# Fitting a minibinder to a phage methyltransferase

A tryptophan in a proline-rich loop marks this site on the target, a phage N-6-adenine-methyltransferase. A 78-residue minibinder meets it with a small β-sheet. All structures and binding outcomes here are computed, and none has been tested by experiment.

Target sequence: MNTRFEKSVRSSDEWYTPKEVLKALGRFDLDPCAPIRPLWPTAEVMYDRNMDGLSLKWEGRVWLNPPYSRPLIEQFVRKLAEHGNGIALLFNRCDSKMFQDVIFEKATGMKFLRHRIRFYRPDGTRGDSPGCGSILIAFGVENAEVLKNCSIEGKYVQLN

Starting binder: EEKRFSERELEAIRERLEELLEKYGMGEAPASLSQDGDEYYVYVSYRGKMRYLAFRAAEDSLDEVFAALEKFVRKVAA

Modelled complex:
Amino acid sequence: MNTRFEKSVRSSDEWYTPKEVLKALGRFDLDPCAPIRPLWPTAEVMYDRNMDGLSLKWEGRVWLNPPYSRPLIEQFVRKLAEHGNGIALLFNRCDSKMFQDVIFEKATGMKFLRHRIRFYRPDGTRGDSPGCGSILIAFGVENAEVLKNCSIEGKYVQLN
Amino acid sequence: EEKRFSERELEAIRERLEELLEKYGMGEAPASLSQDGDEYYVYVSYRGKMRYLAFRAAEDSLDEVFAALEKFVRKVAA
């Protein structure tokens, strides 16, 4: 008997940040685009994709791993920049309008990670190494200090 | 040795959670339980926010989990 009612689970729909990355960065108050069914919590309060996190109020220290779809990714990053307190995890694609117009203009600092992050799939298995590296981007002085001093290997670059 | 809740115990935890959600007027709130290793997470979504409670079988008896669930559900409802 074959499985007939598999929900469409695309590799790009939900990717889960490893716990060791989150632990190295400390506690977050809000994740505005959390998975609908988390494997582990990312923050004290989570807005999942069904809650429209862009329309909701952001408070406290924000963790942002945004959806990689236009226009959503840019909208989330702009809202984080306006909020001014948090850390985003993005792929190393610095030639985009988002990087040029928002991140380089408003972020406090960033850390180019030495090692690529293998995100987890919804079934709890580790995904493949991605095709490019990742960058942690800090908004706010305290978050920038976290990037400088945390155990995640990489090169810190001061911006603003 | 990693201590774990049995499937019967996990079902009891889910049933208690549903009972508590109904008691506090949140019978329709989305809720789930997940496990990573020896750590368990209960999630409840209410009024546009998802919150969680974490626990371990090595640290909490079933009765202690039930008490923690009620404190958690009351916090979510407030």
């Amino acid at each position: 008997m074959n499985t007939r009612f598999e929900k469409s689970v695309r590799s790009s729909d939900e990717w889960y940040t490893p716990k060791e990355v989150l632990k190295a960065l400390g506690r977050f108050d809000l994740d505005p685009c959390a998975p609908i069914r988390p494997l582990w919590p990312t923050a004290e309060v989570m807005y999942d994709r069904n809650m429209d996190g862009l329309s909701l109020k952001w408070e406290g220290r924000v963790w942002l791993n945004p959806p990689y779809s236009r226009p959503l990714i840019e909208q989330f990053v702009r809202k984080l920049a306006e909020h001014g307190n948090g850390i985003a995890l993005l792929f190393n694609r610095c030639d985009s309008k988002m990087f040029q117009d928002v991140i380089f203009e408003k972020a406090t600092g960033m850390k180019f990670l030495r090692h690529r992050i293998r995100f987890y799939r919804p079934d709890g298995t580790r995904g493949d190494s991605p095709g490019c590296g990742s960058i942690l981007i800090a908004f706010g002085v305290e978050n920038a200090e976290v990037l400088k001093n945390c155990s995640i290997e990489g090169k810190y670059v001061q911006l603003n | 040795e990693e201590k774990r809740f049995s499937e019967r115990e996990l079902e009891a935890i889910r049933e208690r959670l549903e009972e508590l959600l109904e008691k506090y007027g949140m019978g329709e709130a989305p809720a789930s339980l997940s496990q990573d290793g020896d750590e368990y997470y209960v999630y409840v979504s209410y009024r546009g926010k998802m919150r969680y409670l974490a626990f371990r079988a090595a640290e909490d008896s079933l009765d202690e989990v039930f008490a923690a669930l009620e404190k958690f559900v009351r916090k979510v409802a407030a």

Each variant edits the running best, initially the starting binder, and is compared with it. Edits carry forward only where stated.

## The sheet and the target's central loop

How would L17V/D36S change the binder's engagement with the target?

Prediction: It strengthens engagement, and both edits carry forward. On the binder's first strand, Asp36 forms a salt bridge with target Lys19. Ser36 replaces this with hydrogen bonds, including a backbone interaction, and stays against target Trp40, while binder Tyr41 loses its hydrogen bond to Lys19. Position 17, in the first helix, makes no lasting contact with either side chain. Serine is the more visible explanation, but neither edit is tested alone.

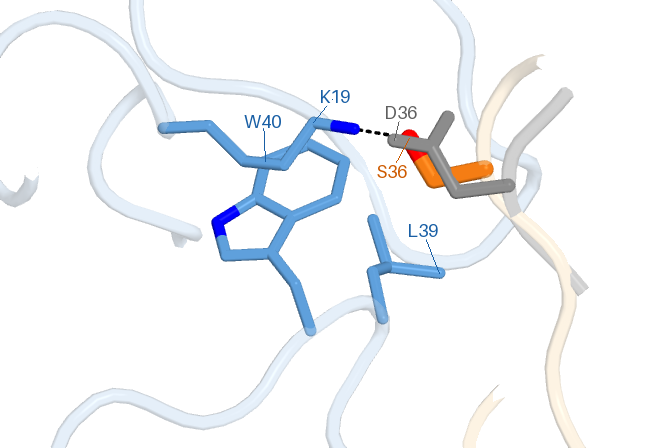
D36S near target Lys19, Leu39 and Trp40, with the old side chain gray, the new one orange and target residues blue. These views use one predicted model apiece and draw its polar contacts as dashes; the discussion ignores those that don't recur across predictions.

What is the expected binding outcome of S36A/S45P?

Prediction: Probably unchanged binding. Binder Ala36 still meets target Trp40 but gives up the hydrogen bonds to Lys19. New hydrogen bonds may compensate, from binder Tyr41 to that lysine and from binder Ser34 to the backbone of target Pro38. On the second strand, Pro45 only grazes target Met51, as serine does.

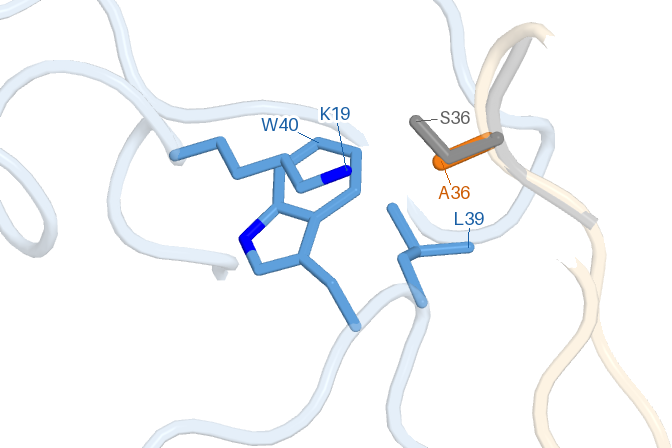
S36A near target Lys19, Leu39 and Trp40, with the old binder overlaid on the new pose.

How does K49R look for binding?

Prediction: Unremarkable, with binding about the same. On the third strand, lysine and arginine both rest against target Val45, plausibly through their similar hydrocarbon stems. An added contact between binder Ala31 and target Phe5 brings no evident benefit.

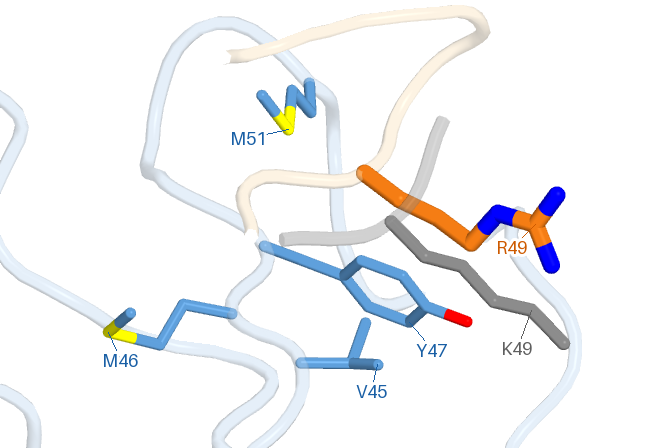
K49R beside target Val45, Met46, Tyr47 and Met51.

How does E39Q/Y41W change affinity for the target?

Prediction: Probably leaves it unchanged. Neutral Gln39, on the binder's second strand, loses the glutamate's salt bridges to target Lys19 and Lys23. Binder Trp41 covers target Trp40 and Pro41 just as tyrosine does. The salt bridges appear dispensable, unless the larger ring or shifted contacts nearby offset their loss.

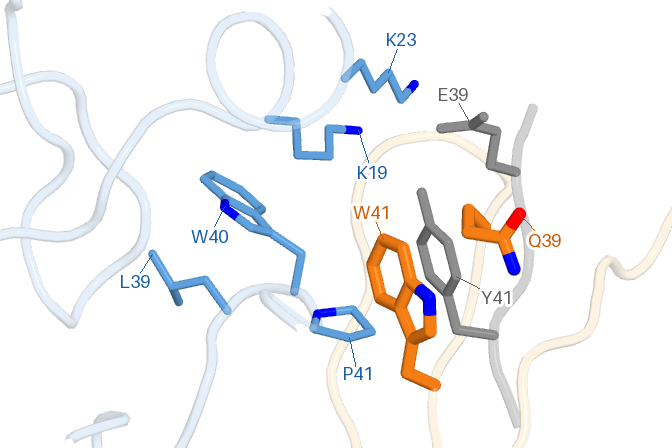
E39Q/Y41W near target Lys19, Lys23, Trp40 and Pro41.

Would one anticipate the E39Q/Y52R variant to bind less well than the running best?

Prediction: Yes, much weaker binding is anticipated. The variant cannot be placed reliably on the target, so its contacts are unknown. In the running best, third-strand Tyr52 lies against target Pro41 and Met46, a nonpolar surface suited to a ring. Since the previous variant tolerates E39Q, suspicion falls on the charged arginine.

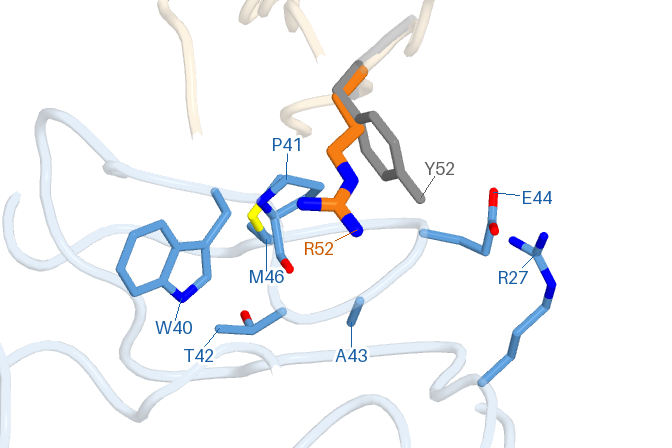
Y52R near target Pro41, Glu44 and Met46, with the variant overlaid on the earlier pose.

Does E39S/M50A reduce the binder's affinity for the target?

Prediction: Yes, affinity seems to fall sharply, again without a dependable bound structure. Binder Met50, on the third strand, nestles among target Pro38, Met46 and Asp48 and shares a backbone hydrogen bond with Met46. Alanine could keep that bond but cannot fill the space. Lost packing is a likely cause, although E39S also removes the charge that pairs with the target's lysines.

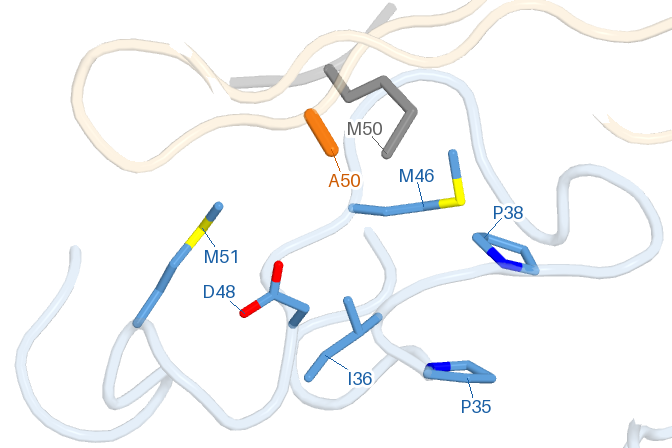
M50A among target Pro38, Met46, Asp48 and Met51.

## The first and second strands and a nearby loop

How would S32N/E39R change engagement with the target?

Prediction: It leaves engagement about the same. On the binder's first strand, Asn32 reaches farther than serine, leaning on target Arg37 and hydrogen bonding to it. Binder Arg39 reverses the charge facing the target's lysines and finds no stable partner. The gain and loss may cancel, or both may matter little.

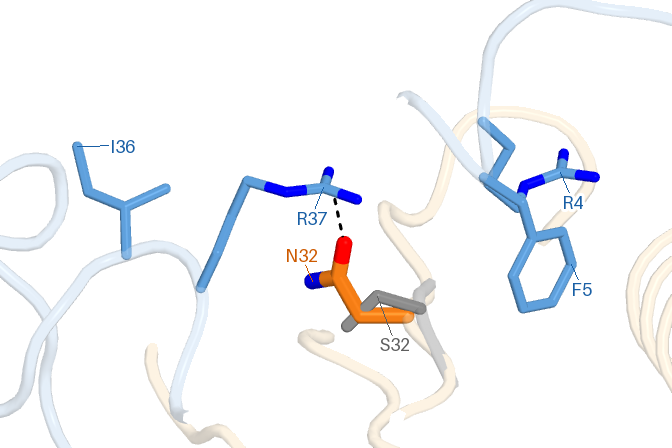
S32N near target Phe5, Ile36 and Arg37, with the old binder overlaid on the new pose.

What is the expected binding outcome of Y43F?

Prediction: Probably improved binding, and the edit joins the running best. Removing the hydroxyl from this second-strand ring costs a hydrogen bond to the backbone of target Trp40. Phenylalanine instead presses against Trp40 while keeping contact with target Pro38, Pro41 and Met46, and binder Ala31 gains contact with target Phe5. This hydrophobic patch seems to prefer a plain ring, perhaps because the hydrogen bond does not repay the cost of taking a hydroxyl out of water.

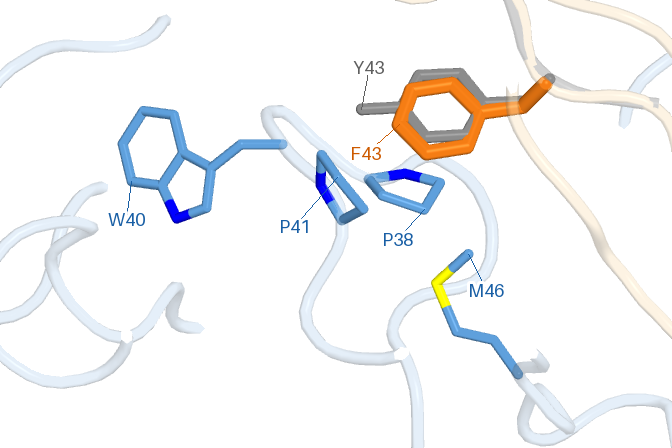
Y43F among target Pro38, Trp40, Pro41 and Met46, with the old binder overlaid on the new pose.

How does G27P/Y41F look for binding?

Prediction: Neutral, with little change in binding. In a binder loop, Pro27 turns a glancing contact with target Arg4 into a backbone hydrogen bond. Binder Phe41 retains the contacts with target Trp40 and Pro41, suggesting that the hydroxyl matters little at this position.

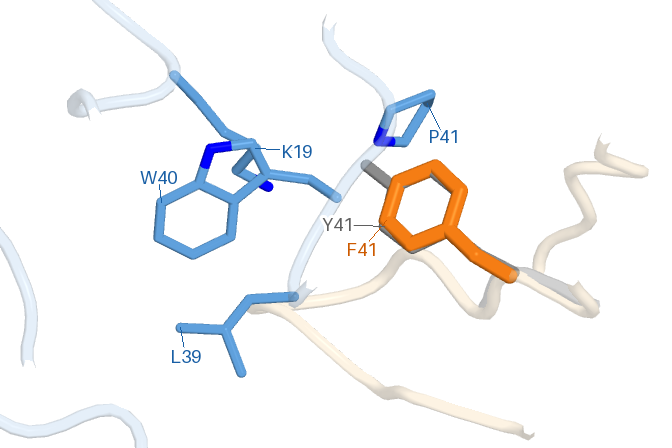
Y41F beside target Lys19, Trp40 and Pro41.

How does S32T change affinity for the target?

Prediction: Probably leaves it where it is. Binder Ser32 only brushes target Phe5 and Arg37, and threonine brushes Phe5 alone. The extra methyl group apparently finds little to cover.

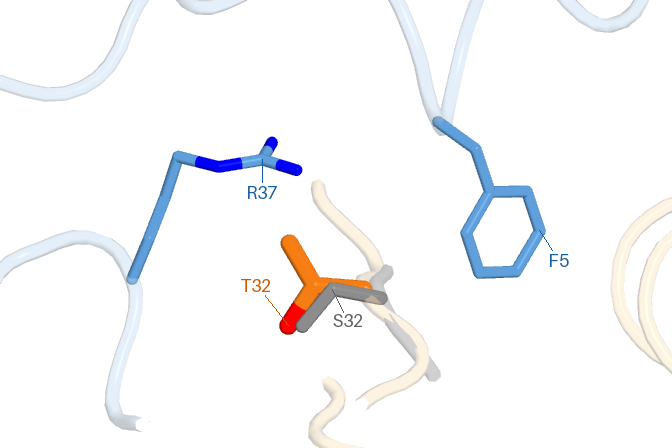
S32T near target Phe5 and Arg37.

## The loops and the aromatic face of the sheet

Would one anticipate the G48N/K71A variant to bind less well than the running best?

Prediction: No, one would anticipate better binding, and both edits are kept. In the loop before the binder's third strand, Gly48 skims target Tyr47, Met51 and Leu56, whereas asparagine has a side chain to settle against Leu56. Position 71, in the second helix, has no persistent target contact before or after. The new packing may explain the gain, but an indirect effect of K71A cannot be excluded.

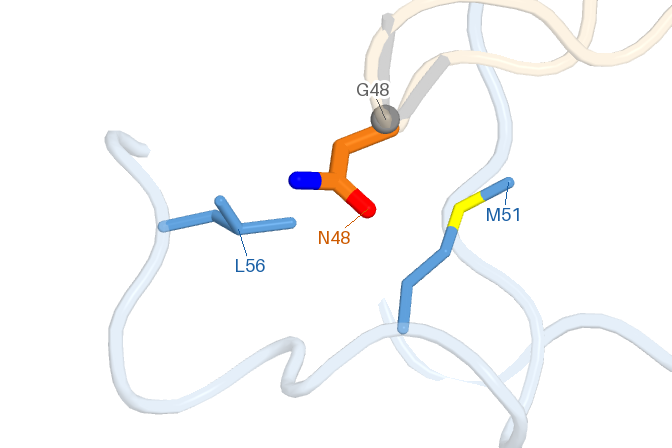
G48N beside target Met51 and Leu56.

Does G27A/S45G reduce affinity for the target?

Prediction: No, affinity seems steady. Binder Ala27 loses the backbone hydrogen bond that glycine now makes to target Arg4, and binder Gly45 remains at the fringe of target Met51. With proline also tolerated at position 27, that bond seems to count for little.

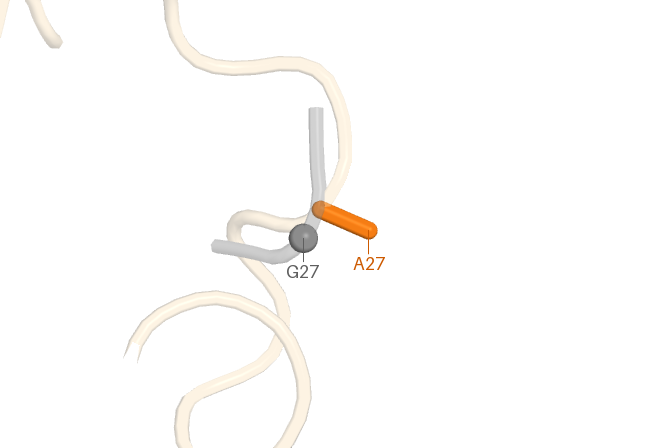
G27A, with no target residue near enough to draw.

How would R14K/Y52R change engagement with the target?

Prediction: It weakens engagement. In the binder's first helix, Lys14 preserves arginine's contact with target Phe5. Binder Arg52 keeps the contact with target Pro41, reaches Met46 and forms a salt bridge with Glu44, so the contacts do not explain the loss. Still, both variants containing Y52R fare worse, which suggests that arginine is a poor substitute for this ring.

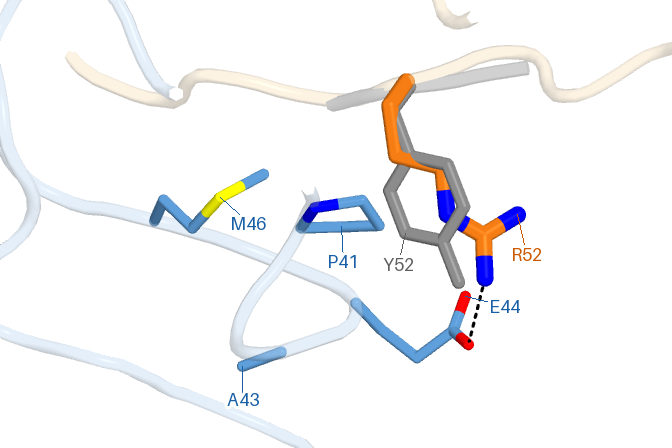
Y52R beside target Pro41, Ala43, Glu44 and Met46.

What is the expected binding outcome of F43E?

Prediction: Probably greatly diminished binding, and no trustworthy bound arrangement emerges. The edit removes the ring that joins target Pro38, Trp40, Pro41 and Met46. Glutamate would offer less nonpolar surface and bring a charge into a hydrophobic patch, which probably accounts for the loss.

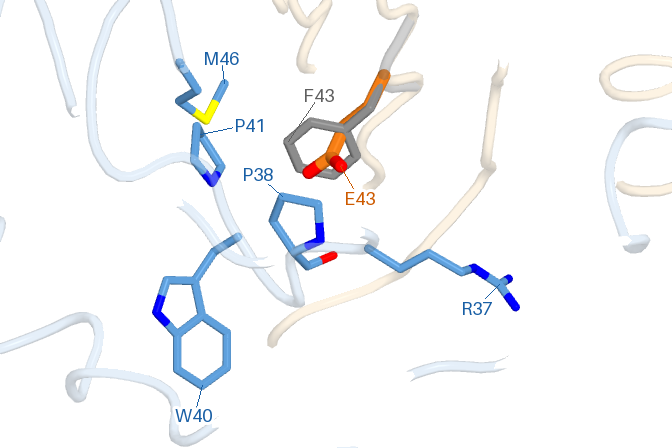
F43E near target Pro38, Trp40, Pro41 and Met46, with the variant overlaid on the earlier pose.

## The target's amino terminus

How does E18V/Y41F look for binding?

Prediction: Unremarkable, with binding essentially unchanged. In the binder's first helix, Val18 keeps glutamate's contact with target Phe5 and adds Met1 and Asn2. Binder Phe41 again sits against target Trp40 and Pro41. Chain ends are often mobile, which may limit the value of the added contacts.

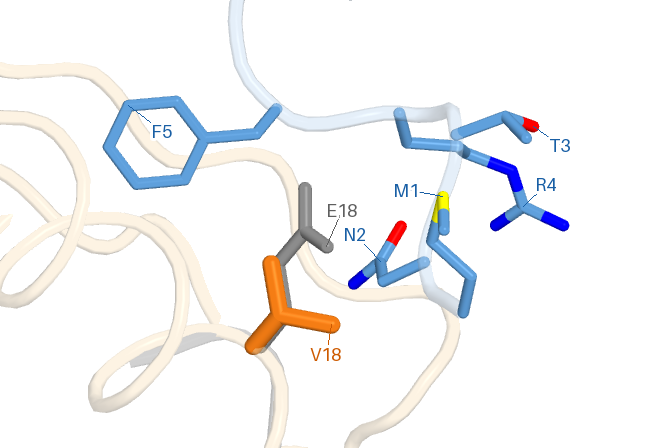
E18V near target Met1, Asn2 and Phe5.

How does E18M change affinity for the target?

Prediction: Probably leaves it unchanged. Binder Met18 touches target Asn2 in place of Phe5. Charged, branched and long nonpolar side chains all fare alike here, implying a permissive position.

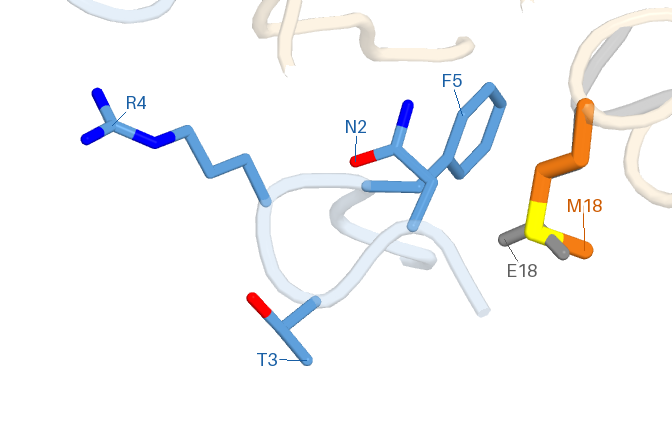
E18M near target Asn2, Arg4 and Phe5.

Would one anticipate the P30E variant to bind less well than the running best?

Prediction: No, comparable binding is anticipated. This binder loop position hardly reaches target Arg4, even with a complementary charge. That arginine gains a salt bridge with binder Glu18 and contact with binder Leu21, without apparent benefit.

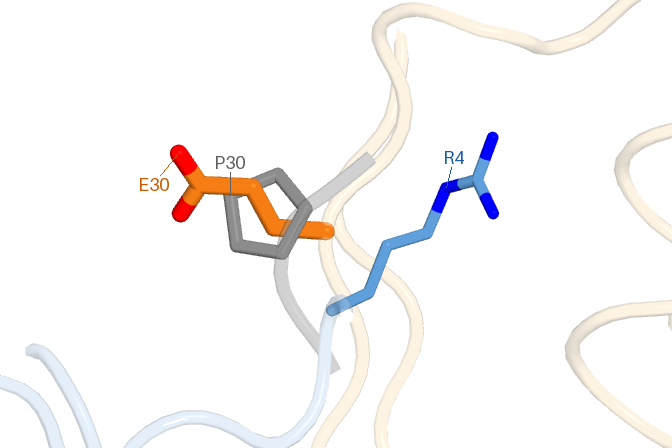
P30E near target Arg4.

## The whole interface

The best design overall carries L17V/D36S/Y43F/G48N/K71A. It is predicted to bind much better than the starting binder, and its interface is modelled with confidence.

Final binder: EEKRFSERELEAIRERVEELLEKYGMGEAPASLSQSGDEYYVFVSYRNKMRYLAFRAAEDSLDEVFAALEAFVRKVAA

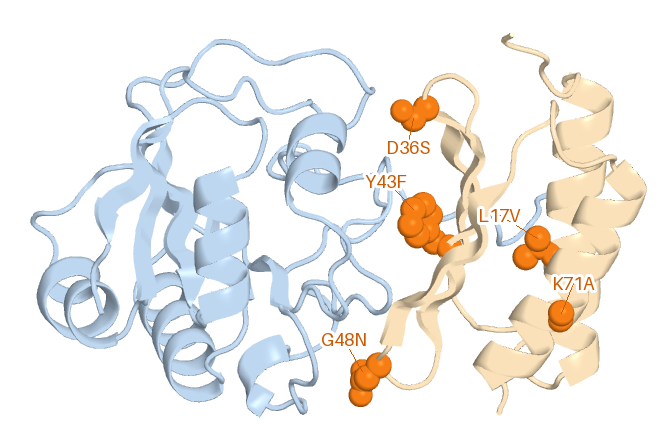
The final complex, with the target pale blue, the binder pale orange and side chains that differ from the start as orange spheres.

The predictions favor a binder that covers target Pro38, Trp40, Pro41 and Met46 with large, mostly nonpolar side chains. The clearest case is binder position 43, where phenylalanine outdoes tyrosine and far outdoes glutamate. Paired edits also support keeping Met50 and Tyr52 in the binder, while position 41 accepts each aromatic ring tried. Around this core, the predictions favor binder Ser36 beside target Lys19 and binder Asn48 against target Leu56, though each arrives with a partner edit and alanine also serves at 36.

The salt bridges of binder Glu39 appear replaceable, and extra contacts with the target's amino terminus offer little expected gain. The changes to avoid are a charged residue in place of the ring at binder position 43 or 52, and a small side chain at 50.